# Building an interface on pyrroline-5-carboxylate reductase, one replacement at a time

## Two helices on the target's surface

The target was pyrroline-5-carboxylate reductase from Actinomycetes, the enzyme that completes proline synthesis. The binder was a 75-residue minibinder. All the structures were computer models, and each verdict on binding was a prediction drawn from how the modelled interface scored, not a measurement.

Target sequence: MKRIGIIGAGEIGRAIVTGLCDGDDEAPEVFLSPRGAGTAAELSGRFETVRVCAGNQEVVDRSEVVIIAVRGRDRHEALAGLRVDGGRTVVSVMAGVGIDDLRRTLATEAPLVRAIPLPAARERRSVTVTYPSHPVADSLFERLGGVLPVEDEAAFNVFSALTGSPR

Starting design: DSSEEDEKAWEKLVNELLEKLKEAKKNGKSKEEMEEILEEYIEKLKKMIPPSRYRLLNRFKKFVEQIIDVWFEKQ

Predicted structure:
Amino acid sequence: MKRIGIIGAGEIGRAIVTGLCDGDDEAPEVFLSPRGAGTAAELSGRFETVRVCAGNQEVVDRSEVVIIAVRGRDRHEALAGLRVDGGRTVVSVMAGVGIDDLRRTLATEAPLVRAIPLPAARERRSVTVTYPSHPVADSLFERLGGVLPVEDEAAFNVFSALTGSPR
Amino acid sequence: DSSEEDEKAWEKLVNELLEKLKEAKKNGKSKEEMEEILEEYIEKLKKMIPPSRYRLLNRFKKFVEQIIDVWFEKQ
């Protein structure tokens, strides 16, 4: 896995990029959406392999794995008109957005994985809960501290609820 | 088969743990109190699984510890 896109470079996006790029192993190329410009500019200035794209479609087109890290309420605006072919893998870290909702929003045949990385991913110390298990996502989150795949989305949602307090 | 019944029992204990931790957070329990609850349940869960699953249990334990850390770092 050599090319990773991130749409929505909030605090968890920053933690993921930092964990991937600030290690002593070979860093992947990372392609960031232009929204969240302060974070995106900081990360691209800090890491030579991190680039800010002109828009979300370029992020997808350049990436083998696309991480969606916008707030769930912003998903329709952020993902409108986005084309994601089935050769890519999509990882969503949005709270409260289920696989069926994400499939409808993206209108894609690509594998979709939900994940709960934690801020300690910055130091490669995050165990990340995932659903469903997928080799691409598993490999990504093993680099960030470990993966804990769960067997159904109801179990995933229980873990997801621990990370925040939205009603 | 007994493996399905064991999986249901394991899931029940996990759900009980997570509900107890959410209640403890709501009631303002200390970090140490929540870590004690976690340890109690990890020992129960460990008795229900073969050693081949201890790696996953340790990852589950670590994830929950990290959630507890987040709860107390935000306060």

The starting design touched the target with two of its helices. On helix 1, the binder's L18 and K22 lay against the target's V158 and L162, on a target helix. Helix 3 did most of the work. Its F63 sat in a greasy cluster of target residues I116, L118, V127, V129 and F159, with I67, V70, F60, K62 and W71 making contacts around it. Two polar side chains completed the picture: binder R59 formed a salt bridge with target E142 and a hydrogen bond to the backbone of V147, while binder Q66 hydrogen-bonded to the backbone of R125 and V127. This design was the first template.

## From the R125 loop to the V158 helix

The first mutant carried Q66Y, on helix 3. It underperformed the template in silico by a wide margin, so the template stayed. Q66 had been hydrogen-bonding to the backbone of target R125 and V127. With Y66 the model settled on no reliable pose, so its new contacts can't be read. Tyrosine's bulky ring may simply have been too large for a place that held a compact amide.

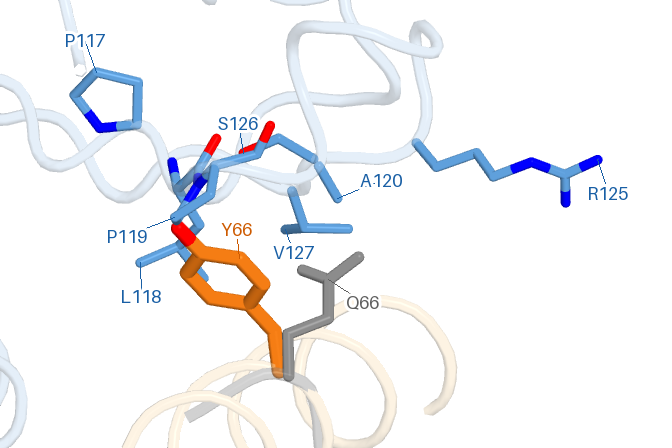
Q66Y laid onto the earlier design's pose: old side chain gray, new one orange, and target residues including R125 and V127 blue. Only one of the repeated predictions is pictured each time, with dashes for its possible hydrogen bonds; the text counts only contacts that most of the models share.

The next mutant carried K22M, on helix 1. The modelled interaction got weaker, and the template was kept. K22 had lain against target L162, and the mutant gave no dependable pose. Methionine is greasy enough to sit beside a leucine, so the contacts don't explain the loss.

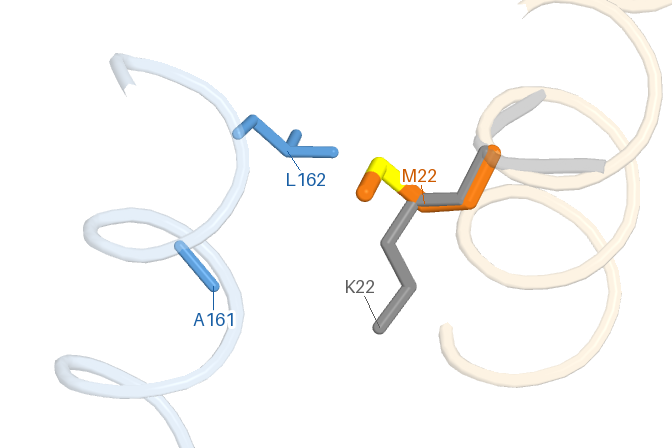
K22M laid onto the earlier design's pose, with target residues A161 and L162.

Then came L18V + R59Y, one replacement on each contacting helix. Predicted affinity was lower, and the template held. L18 had covered target V158 and L162, and R59 had paired with E142. Neither new residue could be placed with confidence. Tyrosine can't carry the positive charge that a salt bridge to E142 needs, which may have contributed, but the pair was tested together and neither change can be blamed alone.

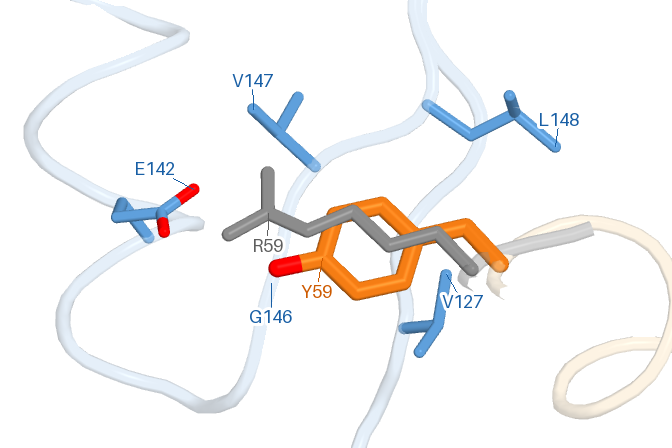
R59Y, with target residues including E142, G146 and V147.

Helix 1 was changed twice in the mutant N15L + L18I. By the score it was level with the template, which therefore remained in place. N15 had made only marginal contact with target V158, and L15 covered it more fully. I18 kept both of L18's partners, V158 and L162. One added greasy contact at the edge was evidently not enough to shift the prediction.

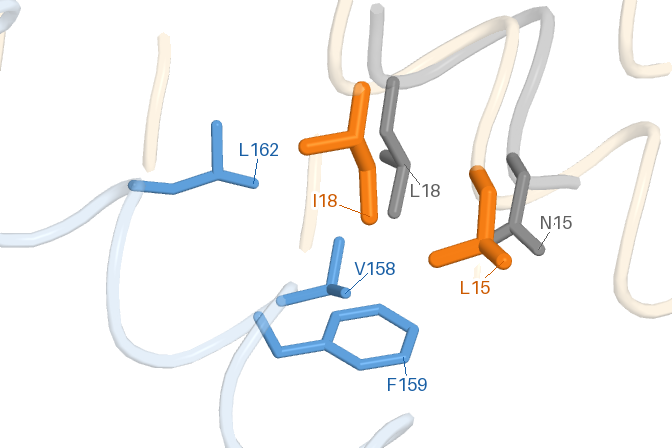
L18I and N15L, with target residues V158, F159 and L162.

## The cluster around L118, V127 and F159

Next was Q66R + W71F, both on helix 3. This mutant was far inferior by the score, and the template stood. Q66 had held the backbone of target R125 and V127. W71 had covered L162 and hydrogen-bonded to its backbone. No trustworthy pose emerged for either new residue. Placing a positive charge near target R125 may have been unwelcome, though W71F could have contributed too.

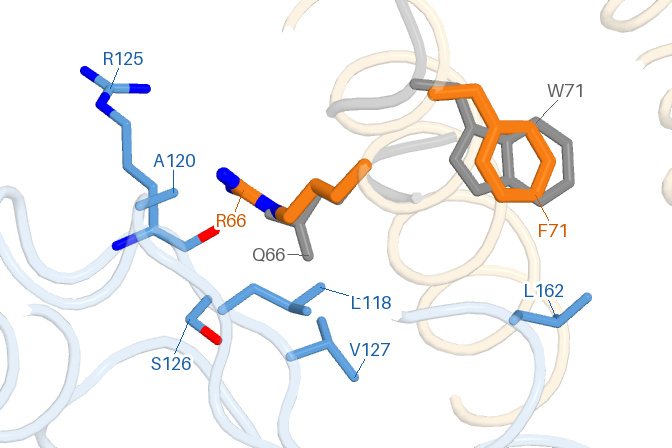
Q66R and W71F laid onto the earlier design's pose, with target residues including R125, V127 and L162.

The mutant F63M changed the residue at the centre of helix 3's greasy face. The replacement was predicted to hurt, and the template went on unchanged. F63 had touched target I116, L118, V127, V129 and F159 all at once. M63 had no confident placement. Methionine is greasy but lacks the flat aromatic ring, and that may be what was missed.

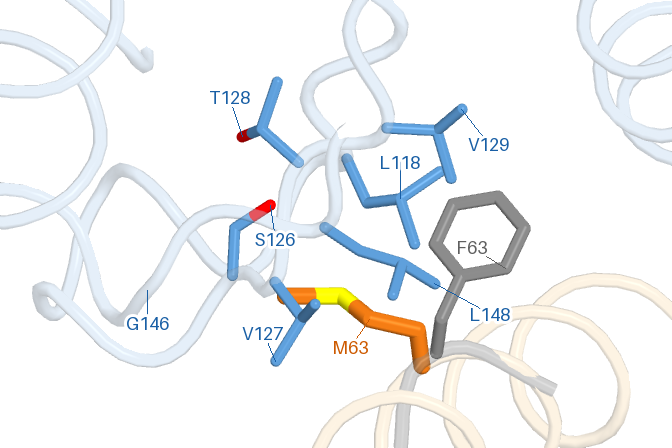
F63M laid onto the earlier design's pose, with target residues including L118, V127 and V129.

K25R + I67V paired a helix 1 replacement with one on helix 3. This mutant outperformed the template in silico and became the new template. K25 had made no steady contact, whereas R25 hydrogen-bonded to the backbone of target G164. V67 kept L118 and L162 but let go of T163. The new hydrogen bond is a plausible source of the gain, but the two changes were never separated.

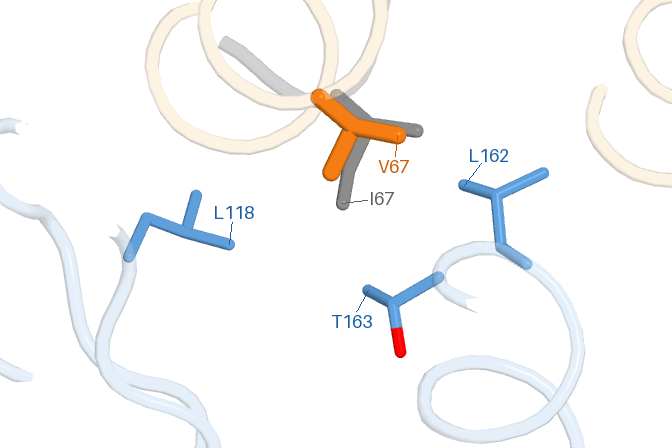
I67V, with target residues L118, L162 and T163.

With R25 and V67 now in place, the next mutant carried F63Y + K74M. Its predicted affinity was far lower, and the template was retained. Y63 still touched target L118, V127, V129 and F159, and it gained a hydrogen bond to the backbone of F159, but it lost I116. Residue 74 had no steady target contact before or after. A polar hydroxyl among greasy side chains may carry a cost, yet the contacts alone don't account for so large a drop.

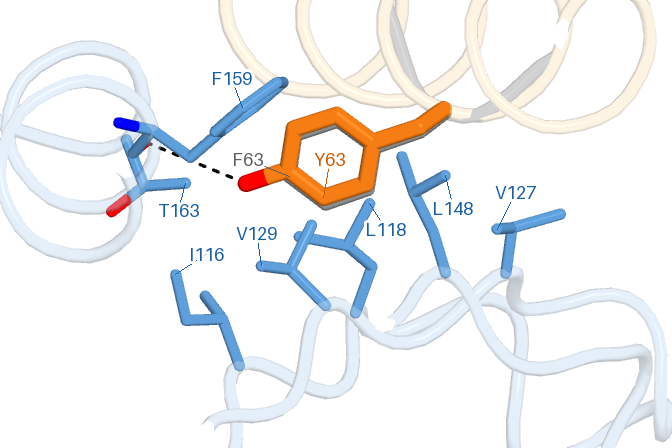
F63Y, with target residues including I116, L118, V129 and F159.

## The E142 corner and the L162 ridge

R25L + R59Y followed. The modelled interaction got weaker, and the template was kept. R25 had hydrogen-bonded to the backbone of target G164. L25 instead lay on P166, and its own backbone hydrogen-bonded to R167. In the template, R59 held E142 by a salt bridge, touched G146 and hydrogen-bonded to the backbone of V147. Y59 kept G146, added V127 and offered E142 only a hydrogen bond. Losing two positive charges, one of them paired with E142, may explain the decline, though not how much each contributed.

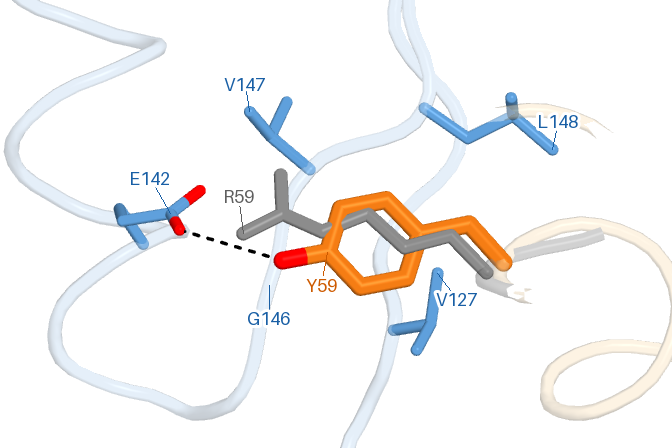
R59Y, with target residues including V127, E142 and G146.

L18F came alone, on helix 1. It was superior by the score and became the new template. L18 had already touched target V158, F159 and L162, and F18 touched the same three. Around it, binder V64 gained contact with L162 while K22 lost its own. The larger aromatic side chain probably filled that greasy surface better.

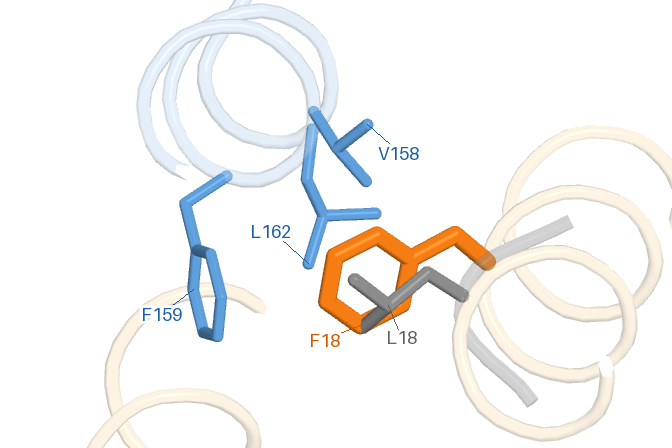
L18F, with target residues V158, F159 and L162.

With F18 carried forward, the next mutant was R25I + R59K. It was expected to bind less well, and the template stayed. K59 kept both the salt bridge to target E142 and the hydrogen bond to the backbone of V147, losing only the contact with G146. I25 touched P166 and R167 but gave up the hydrogen bond to G164. K22 regained L162. Isoleucine's side chain can't form hydrogen bonds, so that loss may matter, but lysine at 59 can't be cleared of blame.

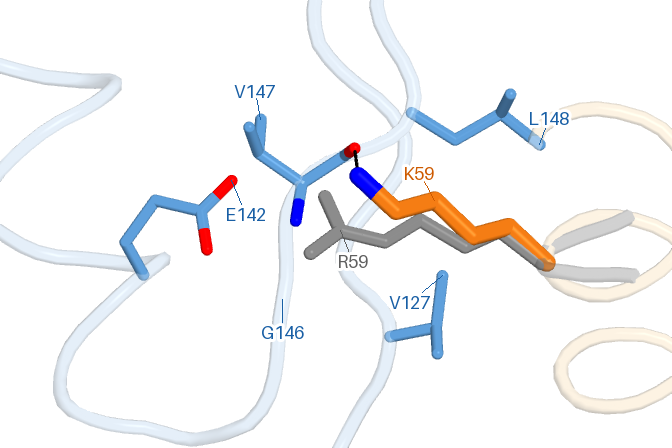
R59K, with target residues including E142, G146 and V147.

F18L + K62M put leucine back on helix 1 and changed helix 3 as well. The mutant underperformed in silico, leaving the template as it was. F18 had touched target V158, F159 and L162, while L18 now reached only L162. M62 stayed on V127, just as K62 had. K22 and W71 picked up contacts with L162, and V64 lost its own. The smaller side chain at 18 is a likely cause, though K62M was not tested separately.

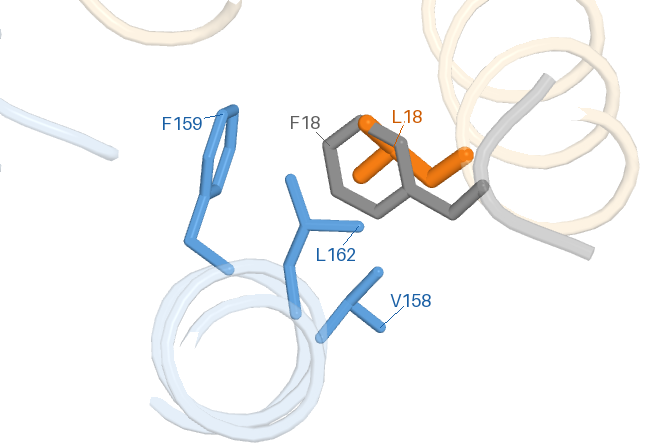
F18L, with target residues V158, F159 and L162.

## Along L148 and P149

L56R was a single replacement on helix 3. Predicted affinity was higher, and this mutant became the new template. L56 had scarcely met target L148. R56 lay against L148 and hydrogen-bonded to the backbone of P149. Arginine is long and polar enough to do both, which probably accounts for the gain.

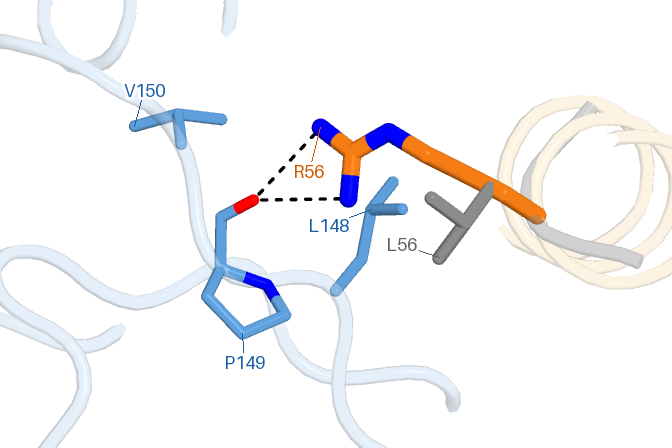
L56R, with target residues L148, P149 and V150.

R53K, also on helix 3, was tested with R56 in place. It matched the template by the score, and the template carried on. Neither R53 nor K53 had a steady target contact, and the swap preserved the positive charge, so there was little to alter the prediction.

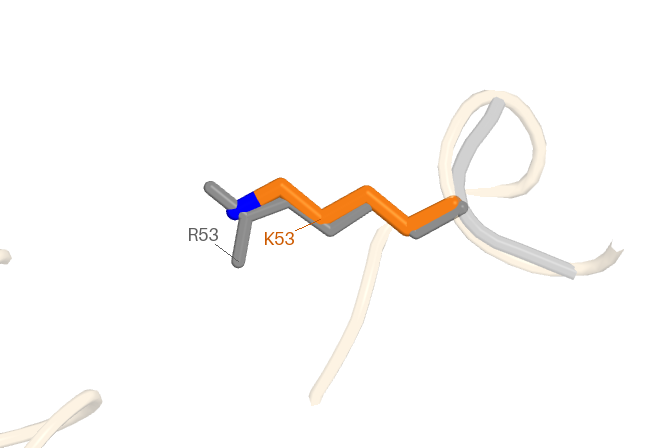
R53K, with no target residue close enough to be drawn.

K26A, on helix 1, removed a long charged side chain. The modelled interaction was essentially unchanged, and the template stood. Neither K26 nor A26 made steady contact with the target, so the charge at this position seems to have counted for little.

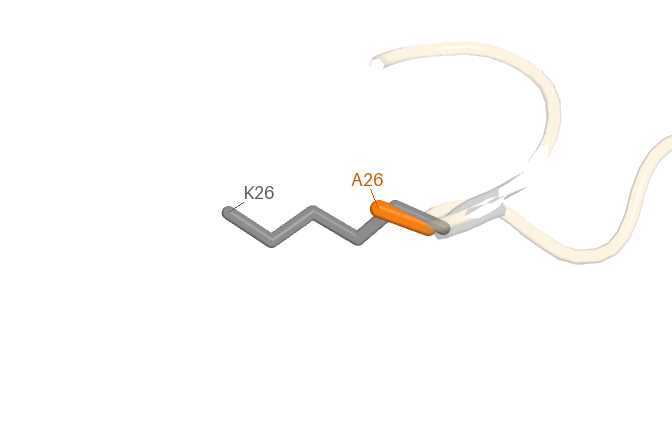
K26A, with no target residue close enough to be drawn.

F60S, on helix 3, swapped an aromatic ring for a small polar side chain. It was far inferior by the score, and the template was kept. F60 had lain against target F159. S60 had no steady contact, and the whole binder took up a different pose. Serine is too small and polar to replace that greasy contact, which may have helped hold the binder in place.

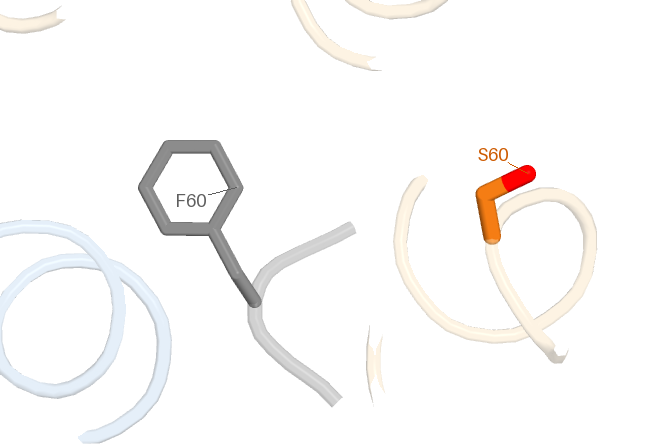
F60S, with the old binder laid onto the new pose and no target residue close enough to be drawn.

The overall best was therefore the template carrying K25R, I67V, L18F and L56R, predicted to be far better than the starting design.

Final design: DSSEEDEKAWEKLVNELFEKLKEARKNGKSKEEMEEILEEYIEKLKKMIPPSRYRRLNRFKKFVEQVIDVWFEKQ

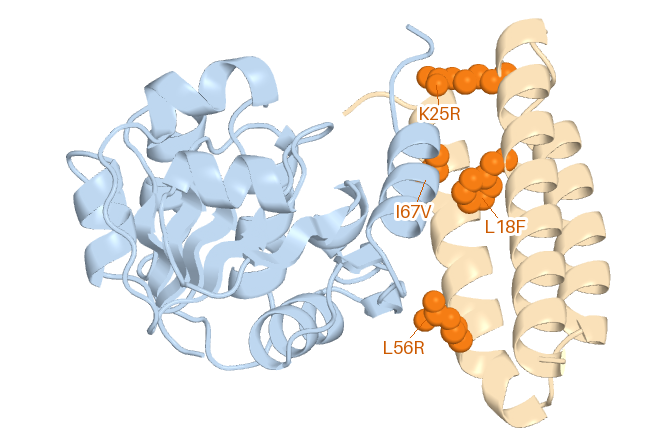
The whole final complex, target pale blue and binder pale orange, with the side chains that differ from the start as orange spheres.

## What this target wants from a binder

The predictions favor a greasy, aromatic core. At 63, phenylalanine facing target I116, L118, V127, V129 and F159 did better than methionine, and better than tyrosine in a paired test. At 60, an aromatic ring against F159 was favored, and serine there is one to avoid. At 18, phenylalanine beat leucine when tested alone on the V158, F159 and L162 surface.

Around that core, they favor side chains that can reach the target's backbone. Arginine at 56 served L148 and P149 well. Glutamine at 66 suited the backbone of R125 and V127, whereas tyrosine did badly there, as did arginine alongside W71F. Arginine at 25, reaching G164, looks useful, though it was only ever tested with a partner. At 59, arginine facing E142 remains the safest choice; tyrosine and lysine appeared only in weaker pairs.

K22 is less clear: methionine was predicted to hurt, yet the later gain with F18 came as K22 lost its contact with L162. Positions 26 and 53, which don't touch the target, tolerated the replacements tried and are reasonable places for changes made for other purposes.